A binder for this site has to satisfy two kinds of chemistry at once. The target, dynein light chain roadblock from the fly group Schizophora, is a small subunit of the dynein motor complex. The surface in question mixes greasy patches with charged side chains of both signs, so a side chain that suits one spot may fail a few ångströms away. The binder is a nanobody, which reaches the target mostly through three loops, CDR1, CDR2 and CDR3. Every structure and every verdict on binding below was computed, and nothing was tested at the bench.

Target sequence: MNRILEKVIHQNGTIVDRILSEHTIGYVVSDNTANAVAETSFDNTSAQAILKHLHGLLVSTCQSVVRDIDPSNKLCFMRLGTRKFEYLVAPEEYFTITVVQ
Starting nanobody: QVQLQESGGGLVQAGGSLRLSCAASGTNIVVFSFGWYRQAPGKERELVAGISPRGGTDYADSVKSRFTISRDNAKNTVYLQMNSLKPEDTAVYYCAAVSLIRRDEEYWGQGTQVTVSS

This is the structural model for those sequences.
Amino acid sequence: MNRILEKVIHQNGTIVDRILSEHTIGYVVSDNTANAVAETSFDNTSAQAILKHLHGLLVSTCQSVVRDIDPSNKLCFMRLGTRKFEYLVAPEEYFTITVVQ
Amino acid sequence: QVQLQESGGGLVQAGGSLRLSCAASGTNIVVFSFGWYRQAPGKERELVAGISPRGGTDYADSVKSRFTISRDNAKNTVYLQMNSLKPEDTAVYYCAAVSLIRRDEEYWGQGTQVTVSS
Repeated sequence: MNRILEKVIHQNGTIVDRILSEHTIGYVVSDNTANAVAETSFDNTSAQAILKHLHGLLVSTCQSVVRDIDPSNKLCFMRLGTRKFEYLVAPEEYFTITVVQ
Repeated sequence: QVQLQESGGGLVQAGGSLRLSCAASGTNIVVFSFGWYRQAPGKERELVAGISPRGGTDYADSVKSRFTISRDNAKNTVYLQMNSLKPEDTAVYYCAAVSLIRRDEEYWGQGTQVTVSS
């Protein structure tokens, strides 16, 4: 691989490498500008639920909480453990990724 | 199926400008890295510009300051603005894409010819 593309691919590492694992059940990527699912391994109904509740409601609320506690800080990552699944949520400027494991 | 289609190539005089487009279909490009490659006759294919999902860019030394890579996620399109063109820039230009998520998969366009005359 050419150094330029390799460098660009690995810029700021490794969001996906940090949250994807061999035990990953599935994922949802949203386009933050379009407010829409960009890519998912789930069916449409499940992906839309994650978009609406995790990427929309929960991320927005947690971002506001973090800013209200410390205005110079921002939310980078959330982990929600439940009885059945673990949700790993990484909001970025242009996209948001949830991995379920 | 992910497909990439280049456009905007052509014949231009030295010192002129062209803008290449790479239109993607079959996916949302928001998590894709893109590269523009070129191949001149008798030479190996070389990467000239790259852009990440976060918007970070890098360039080959031979095109730095003359070429600008950009993306418009709303139009699902990546661009290469080529200014101050030289005869040495004459090549077939290819768009290539790699997903941040599915990094084993590379997608390539068919290429567009750029010819810079003296």

Residues are numbered sequentially along each chain. In the starting model, the nanobody's Val30 and Val31 (CDR1) and Leu100 and Ile101 (CDR3) lay against a greasy target patch that included Val16, Tyr27, Val29 and Phe95. Around them were modelled salt bridges: the binder's Arg54 with the target's Glu92, Asp58 with Lys7, Arg102 with Glu39, and Arg103 with Asp17. Asn28 hydrogen-bonded to Asp31, Ser33 touched Ile9, and Leu47 touched Ile4. This was the first working design.

The first variant carried L100Q/R102N, both in CDR3. By the model it was far less likely to bind, so the working design stayed as it was. Leu100 had rested on the target's Val16 and Phe95, and Arg102 had paired with Glu39; the variant had no reliably predicted placement in which to look for replacements. A likely contributor is that glutamine is polar where the target is greasy, though the two mutations cannot be separated.

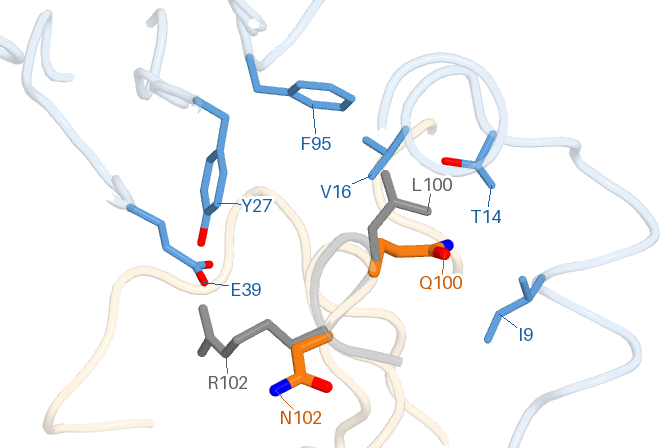
L100Q/R102N, with the old side chains in gray, the new ones in orange, and the target's Val16, Glu39, Phe95 and neighbors in blue. The close-ups each come from a single predicted structure, whose polar contacts are dashed; the text follows the consensus of the predictions, so the two can differ.

Next came V30I/L100P, one mutation in CDR1 and one in CDR3. The modelled interaction became much weaker, and the variant was set aside. Val30 had touched the target's Asp31, Tyr94 and Phe95, while Leu100 had covered Val16 and Phe95. The prediction gave no dependable pose. Proline is smaller than leucine and restricts the backbone, which may have disturbed the loop, but the pair was tested only together.

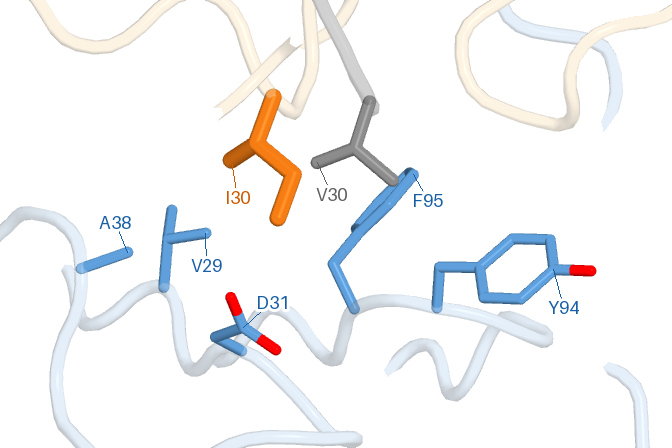
V30I beside the target's Val29, Asp31, Ala38, Tyr94 and Phe95.

G50L/Y59D changed two CDR2 positions. The model rated this variant about as likely to bind as the working design, which was kept. Gly50 had only just reached the target's Val8; Leu50 lay against both Lys7 and Val8. Residue 59 had no lasting target contact before or after. Ser33 also gained a hydrogen bond to Asn12, yet the added contacts brought no predicted benefit, and the contact list does not say why.

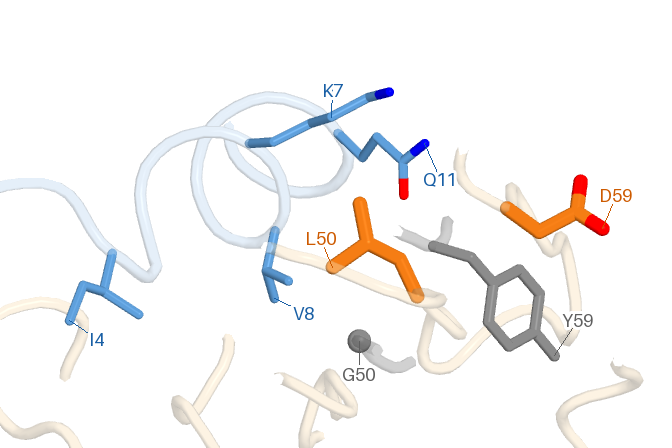
G50L/Y59D near the target's Ile4, Lys7, Val8 and Gln11.

In L100D/R103K, both mutations fell in CDR3. The variant was less likely to bind, by the model, and was not carried forward. Asp100 gave up Val16 and Phe95 and touched the target's Thr14 instead. Lys103 kept the salt bridge to Asp17 and added a hydrogen bond to Thr14. Since the charge pair at 103 survived, the more plausible weakness is a negative charge at 100, where a greasy side chain had been.

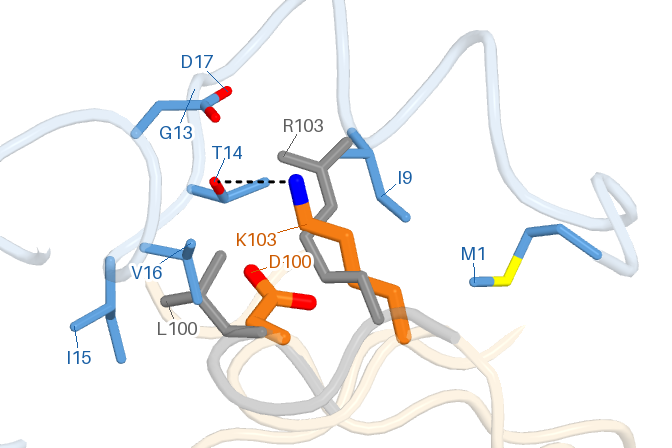
L100D/R103K around the target's Thr14, Val16 and Asp17.

The variant S52F/R102I joined a CDR2 mutation to one in CDR3. Its modelled interaction was far weaker, and the working design did not change. Ser52 had made only slight contact with the target's Val8, whereas Arg102 had held a salt bridge to Glu39. No trustworthy pose emerged for the variant. Isoleucine cannot pair with a glutamate, which may have mattered, but the bulky phenylalanine arrived at the same time.

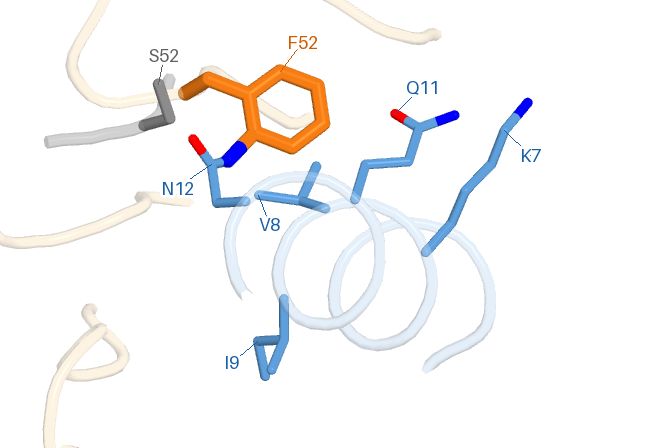
S52F beside the target's Lys7, Val8, Ile9, Gln11 and Asn12.

N28F/I51K changed one residue in CDR1 and one in CDR2. By the model, this variant was far less likely to bind, and it was dropped. Asn28 had hydrogen-bonded to the target's Asp31 and touched Ala38; Ile51 had sat at the fringe of Val8. The model could not place the variant with confidence. Phenylalanine's side chain cannot replace asparagine's hydrogen bond, and lysine brings a charge near a valine, so either could have contributed.

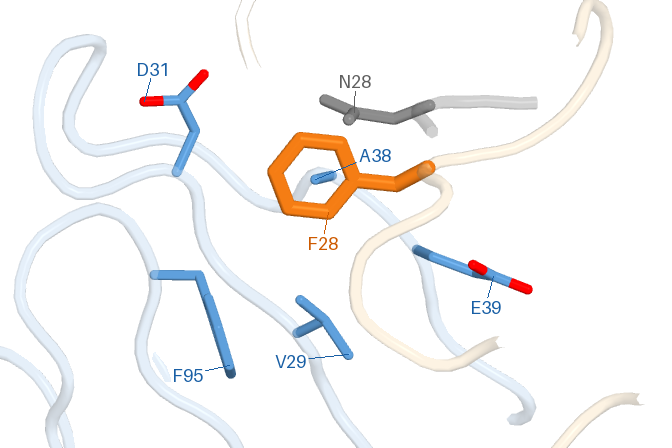
N28F near the target's Val29, Asp31, Ala38, Glu39 and Phe95.

With G50Y/R102Y, tyrosine entered both CDR2 and CDR3. The predicted outcome was a large drop in the likelihood of binding, leaving the working design in place. Gly50 had grazed the target's Val8, and Arg102 had paired with Glu39. Once more the pose was unreliable. Bulk at 50 is not a sufficient explanation, because Leu50 had been tolerated in the model; losing the positive charge opposite Glu39 is a possible factor.

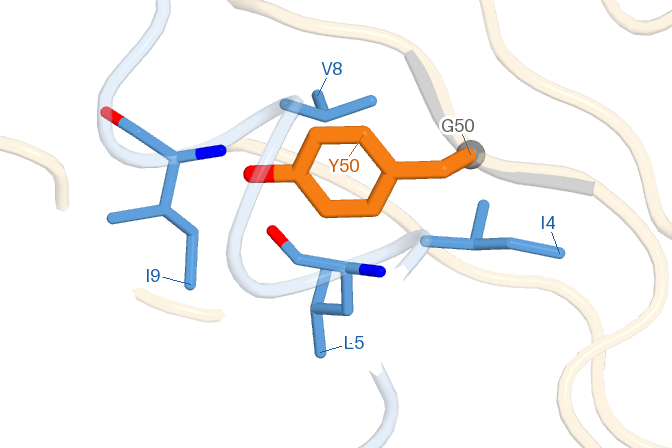
G50Y, laid onto the earlier design's pose, near the target's Ile4, Leu5, Val8 and Ile9.

V31E/F34M placed two mutations in CDR1. This variant was much less likely to bind, by the model, and the working design stood. Val31 had rested on the target's Val29 and Phe95, and Phe34 had lain at the edge of Leu5. No firm placement was predicted. The simplest inference is that glutamate's charge is poorly suited to the greasy surface Val31 had covered, although F34M was never tested alone.

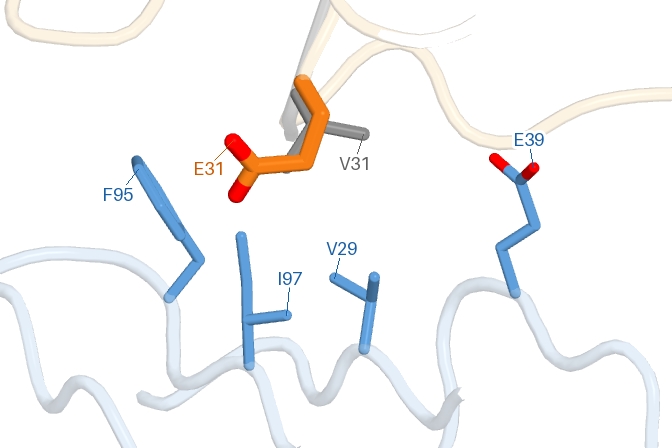
V31E, laid onto the earlier design's pose, beside the target's Val29, Glu39, Phe95 and Ile97.

The following variant, G35W/D58L, altered CDR1 and CDR2. The modelled interaction weakened greatly, and neither mutation was kept. Gly35 had come just within reach of the target's Leu5, and Asp58 had formed a salt bridge with Lys7. The variant's pose was too uncertain to interpret. Replacing glycine, the smallest residue, with tryptophan, the largest, may have crowded the site; the loss of Asp58's charge came along with it.

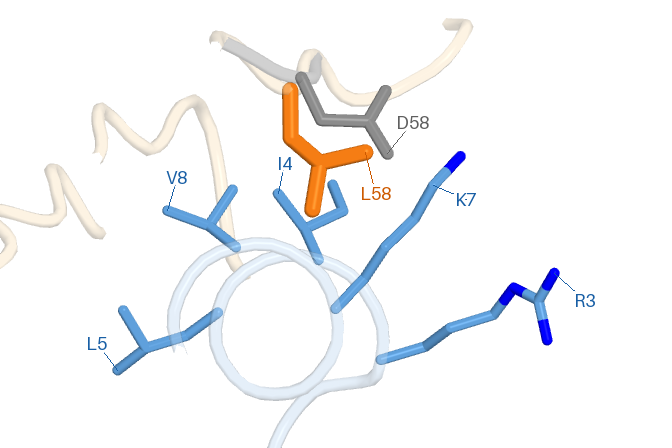
D58L, laid onto the earlier design's pose, near the target's Arg3, Ile4, Leu5, Lys7 and Val8.

Four mutations arrived together in S33H/P53A/D58Y/V98A, spread over all three loops. The variant was more likely to bind, by the model, and became the working design. His33 still touched the target's Ile9, and Ala53 remained at the margin of Tyr94 and Phe95. Tyr58 exchanged the salt bridge with Lys7 for a hydrogen bond and broader contact, while Ala98 now met Ile4. Elsewhere, Tyr37's side chain hydrogen-bonded to the backbone of Leu5, and Ser99's backbone to Arg3. Tyrosine's larger surface against Lys7 may have helped, but the gain belongs to the set.

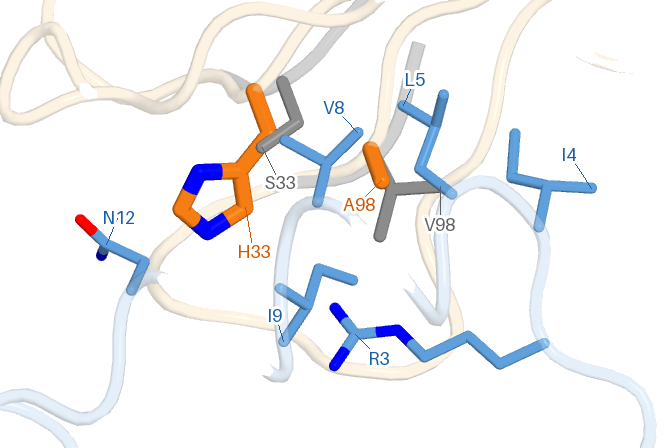
S33H/V98A among the target's Arg3, Ile4, Leu5, Val8, Ile9 and Asn12.

On that new background, G50T/R54V changed two CDR2 residues. The predicted likelihood of binding fell sharply, so the working design was retained. Arg54 had paired with the target's Glu92 and also touched Asn12, Thr14 and Phe95; Gly50 had barely met Val8. The variant lacked a credible pose. Valine can offer Glu92 neither a charge nor a hydrogen bond, a reasonable partial explanation, with the effect of G50T unknown.

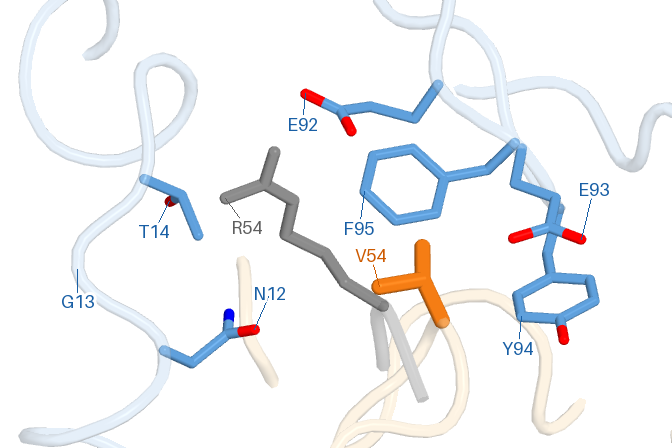
R54V, laid onto the earlier design's pose, near the target's Asn12, Thr14, Glu92 and Phe95.

R54N/R102K revisited one position in CDR2 and one in CDR3. By the model, this variant was more likely to bind than the working design, and it took over that role. Asn54 met the target's Glu92 through a hydrogen bond instead of a salt bridge, and Lys102 preserved the salt bridge to Glu39. Thr57's backbone gained a hydrogen bond to Asn12, while Tyr58 reached Val8 and Leu100 reached Thr14. Both replacements can still make polar contact with a glutamate, which may explain why they were accommodated; which one drove the gain is unresolved.

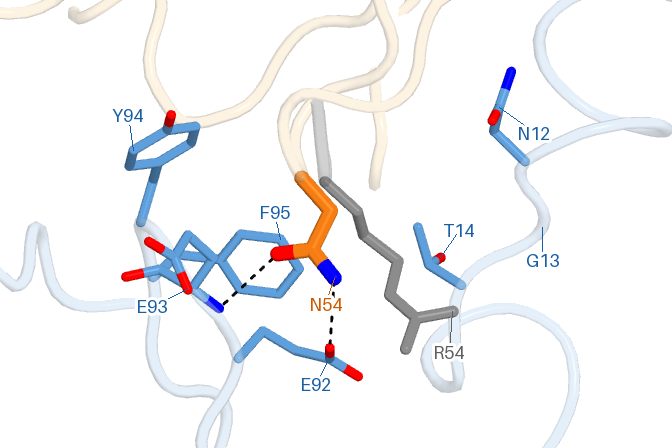
R54N beside the target's Asn12, Gly13, Thr14, Glu92, Glu93, Tyr94 and Phe95.

The variant V30I/N54D/G56K/Y58E combined one CDR1 mutation with three in CDR2. It was far less likely to bind, by the model, and was discarded. Asp54 now sat close to the target's Glu92, and Glu58 left Lys7 and Val8 for Gln11. Ile30 no longer touched Tyr94, and Asn28 lost its hydrogen bond to Asp31. Lys56 did gain contact with Asn12. Repulsion between the negative charges of Asp54 and Glu92 is a likely contributor, though not an isolated one.

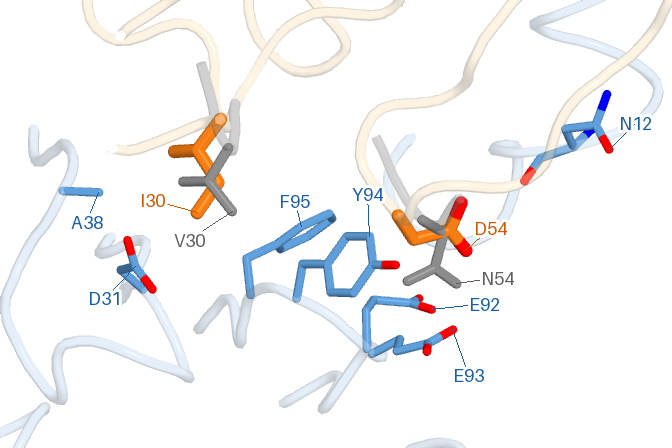
V30I/N54D near the target's Asn12, Asp31, Glu92, Tyr94 and Phe95.

A98Y/L100V altered two nearby CDR3 residues. The modelled interaction became far weaker, and the working design remained. Tyr98 left the target's Ile4 for Met1 and Leu5. Val100 kept Val16 but lost Thr14 and Phe95, and Tyr37's hydrogen bond to the backbone of Leu5 disappeared. Valine is shorter than leucine, which may account for the reduced reach at 100; the much larger side chain at 98 is an equally open suspect.

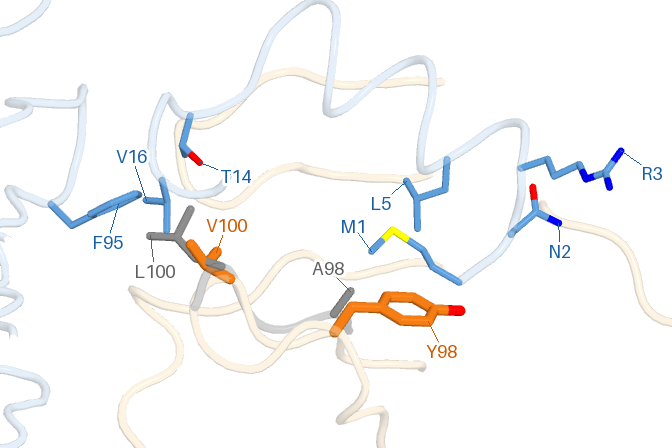
A98Y/L100V among the target's Met1, Asn2, Leu5, Thr14, Val16 and Phe95.

V30I/S52K/I101L/E106Y touched all three loops. By the model, binding was much less likely, and none of the four mutations was retained. Leu101 kept the target's Leu20, Tyr27 and Val29 and added Glu39, while Lys52 rested on Asn12. Ile30 lost Tyr94. Tyr106 gave up the side-chain hydrogen bond that Glu106 had made to the backbone of Ile4, moving to Met1 and Leu5. That lost polar contact is one plausible cause among several.

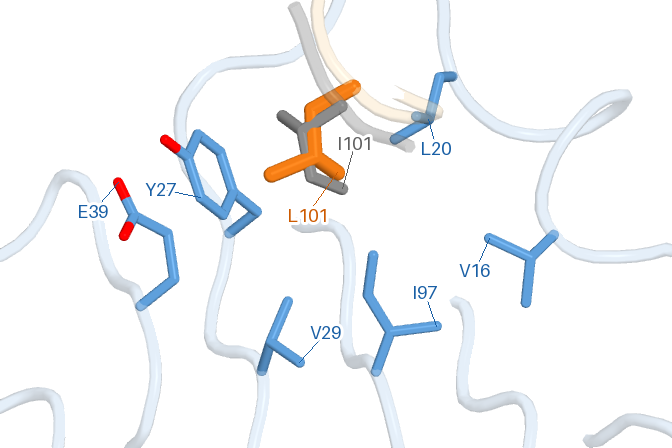
I101L beside the target's Val16, Leu20, Tyr27, Val29, Glu39 and Ile97.

G55A/Y58F made two small changes in CDR2. The predicted likelihood of binding was essentially unchanged, and the working design was kept. Ala55 made fuller contact with the target's Tyr94, and Phe58 covered the same Lys7 and Val8 as Tyr58. The two residues share an aromatic ring and differ by a hydroxyl, so the ring appears to supply most of what the model values here, unless G55A masked a small loss.

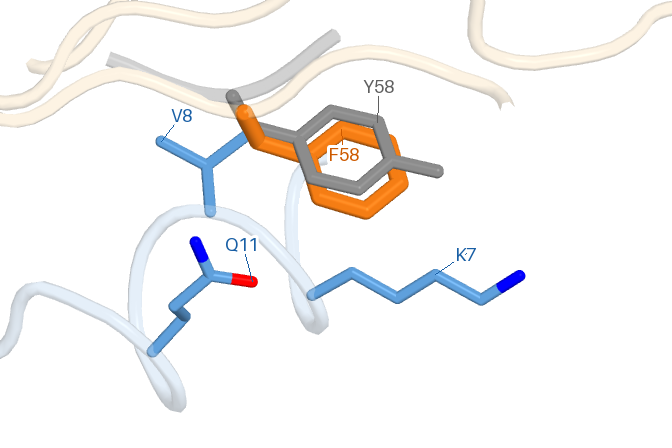
Y58F near the target's Lys7, Val8 and Gln11.

Then came F34I/S99G, pairing a CDR1 mutation with one in CDR3. The model considered it more likely to bind, and it became the working design. Ile34 still skirted the target's Leu5, but Gly99 lost the backbone hydrogen bond to Arg3, and Lys102 lost its salt bridge to Glu39. In return, Val31 touched Ala38, Ile101 touched Glu39 and Arg103 touched Arg3. These exchanges do not clearly explain the gain.

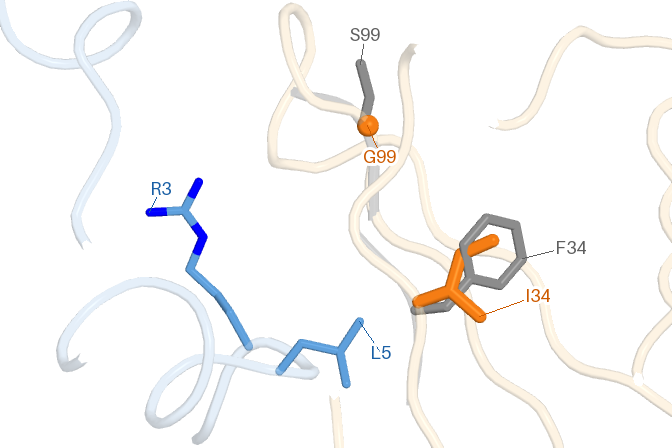
F34I/S99G near the target's Arg3 and Leu5.

V30I/H33A/Y58E/L100I again spanned the three loops. The variant was far less likely to bind, by the model, and the working design was left unchanged. Ile30 kept its contacts with the target's Asp31, Tyr94 and Phe95, and Ala33 still met Ile9. Glu58 kept Val8 and hydrogen-bonded to Gln11 but lost Lys7; Ile100 kept Phe95 but lost Val16. Isoleucine's different shape may suit position 100 less well, yet four simultaneous mutations leave the cause open.

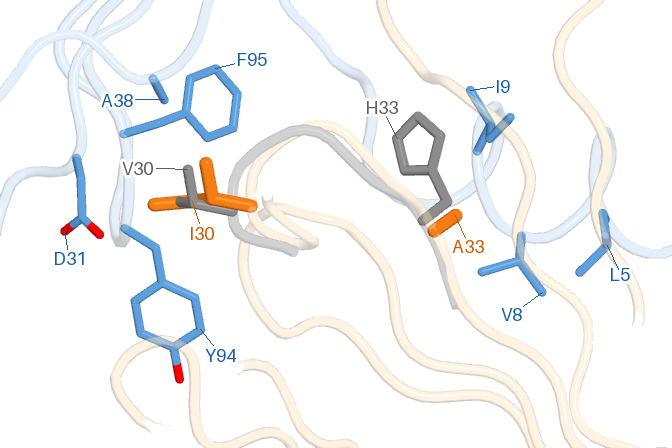
V30I/H33A near the target's Val8, Ile9, Asp31, Ala38, Tyr94 and Phe95.

The best design overall was therefore the one that emerged from F34I/S99G. Relative to the start it carried S33H/F34I/P53A/R54N/D58Y/V98A/S99G/R102K, and the model rated it much more likely to bind, with a confidently predicted interface.

Final nanobody: QVQLQESGGGLVQAGGSLRLSCAASGTNIVVFHIGWYRQAPGKERELVAGISANGGTYYADSVKSRFTISRDNAKNTVYLQMNSLKPEDTAVYYCAAAGLIKRDEEYWGQGTQVTVSS

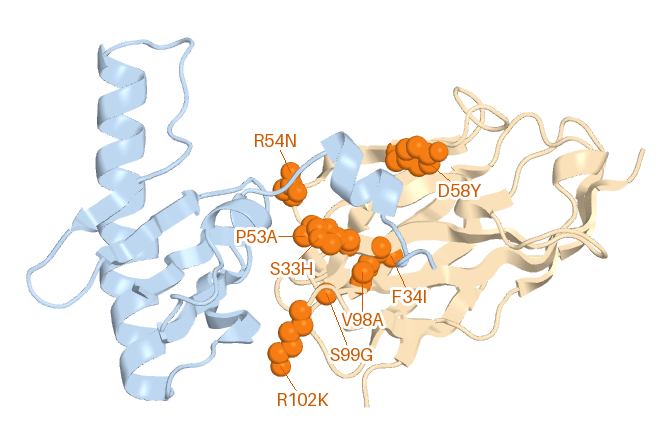
The whole final complex, with the target in pale blue, the binder in pale orange, and side chains that differ from the start as orange spheres.

What does this target want from a binder? The predictions favor a greasy center. The binder's Val30, Val31, Leu100 and Ile101 cover a surface that includes the target's Val16, Val29 and Phe95. Leucine at 100 outlasted glutamine, proline, aspartate, valine and isoleucine, although each arrived with at least one other mutation. Valine at 30 is the cautious choice too: every variant with isoleucine there fared much worse, but never with that mutation alone. Glutamate at 31 also came with a large predicted loss, again in a pair.

Around that center, each position seems to have its own needs. At 58, an aromatic ring over the target's Lys7 and Val8 looks favorable, with tyrosine and phenylalanine apparently interchangeable; both variants with glutamate there did poorly in the model. At 54, facing Glu92, a small polar asparagine was accepted, while aspartate placed like charges together and valine lost the polar contact. At 98, alanine fits beside Ile4, and the much larger tyrosine accompanied a sharp predicted decline.

The charged edge calls for more caution. Lysine at 102 was accepted in place of arginine, whereas asparagine, isoleucine and tyrosine appeared only in variants that did far worse. Yet the final model lacks Lys102's salt bridge to Glu39, so that bond cannot be called essential. In the final model Arg103 pairs with Glu6 despite having Arg3 nearby, Asp104 pairs with Arg3, and Glu106 hydrogen-bonds to the backbone of Ile4. These are sensible contacts to preserve.

The predictions therefore favor keeping the greasy center intact, matching polar groups to the charges around it, and avoiding negative charge beside Glu92 or in the greasy patch. They also warn against counting contacts: Leu50 added some with no predicted gain, while F34I/S99G lost polar ones and still improved. Because every variant combined mutations, single changes would be the clearest next test of these lessons.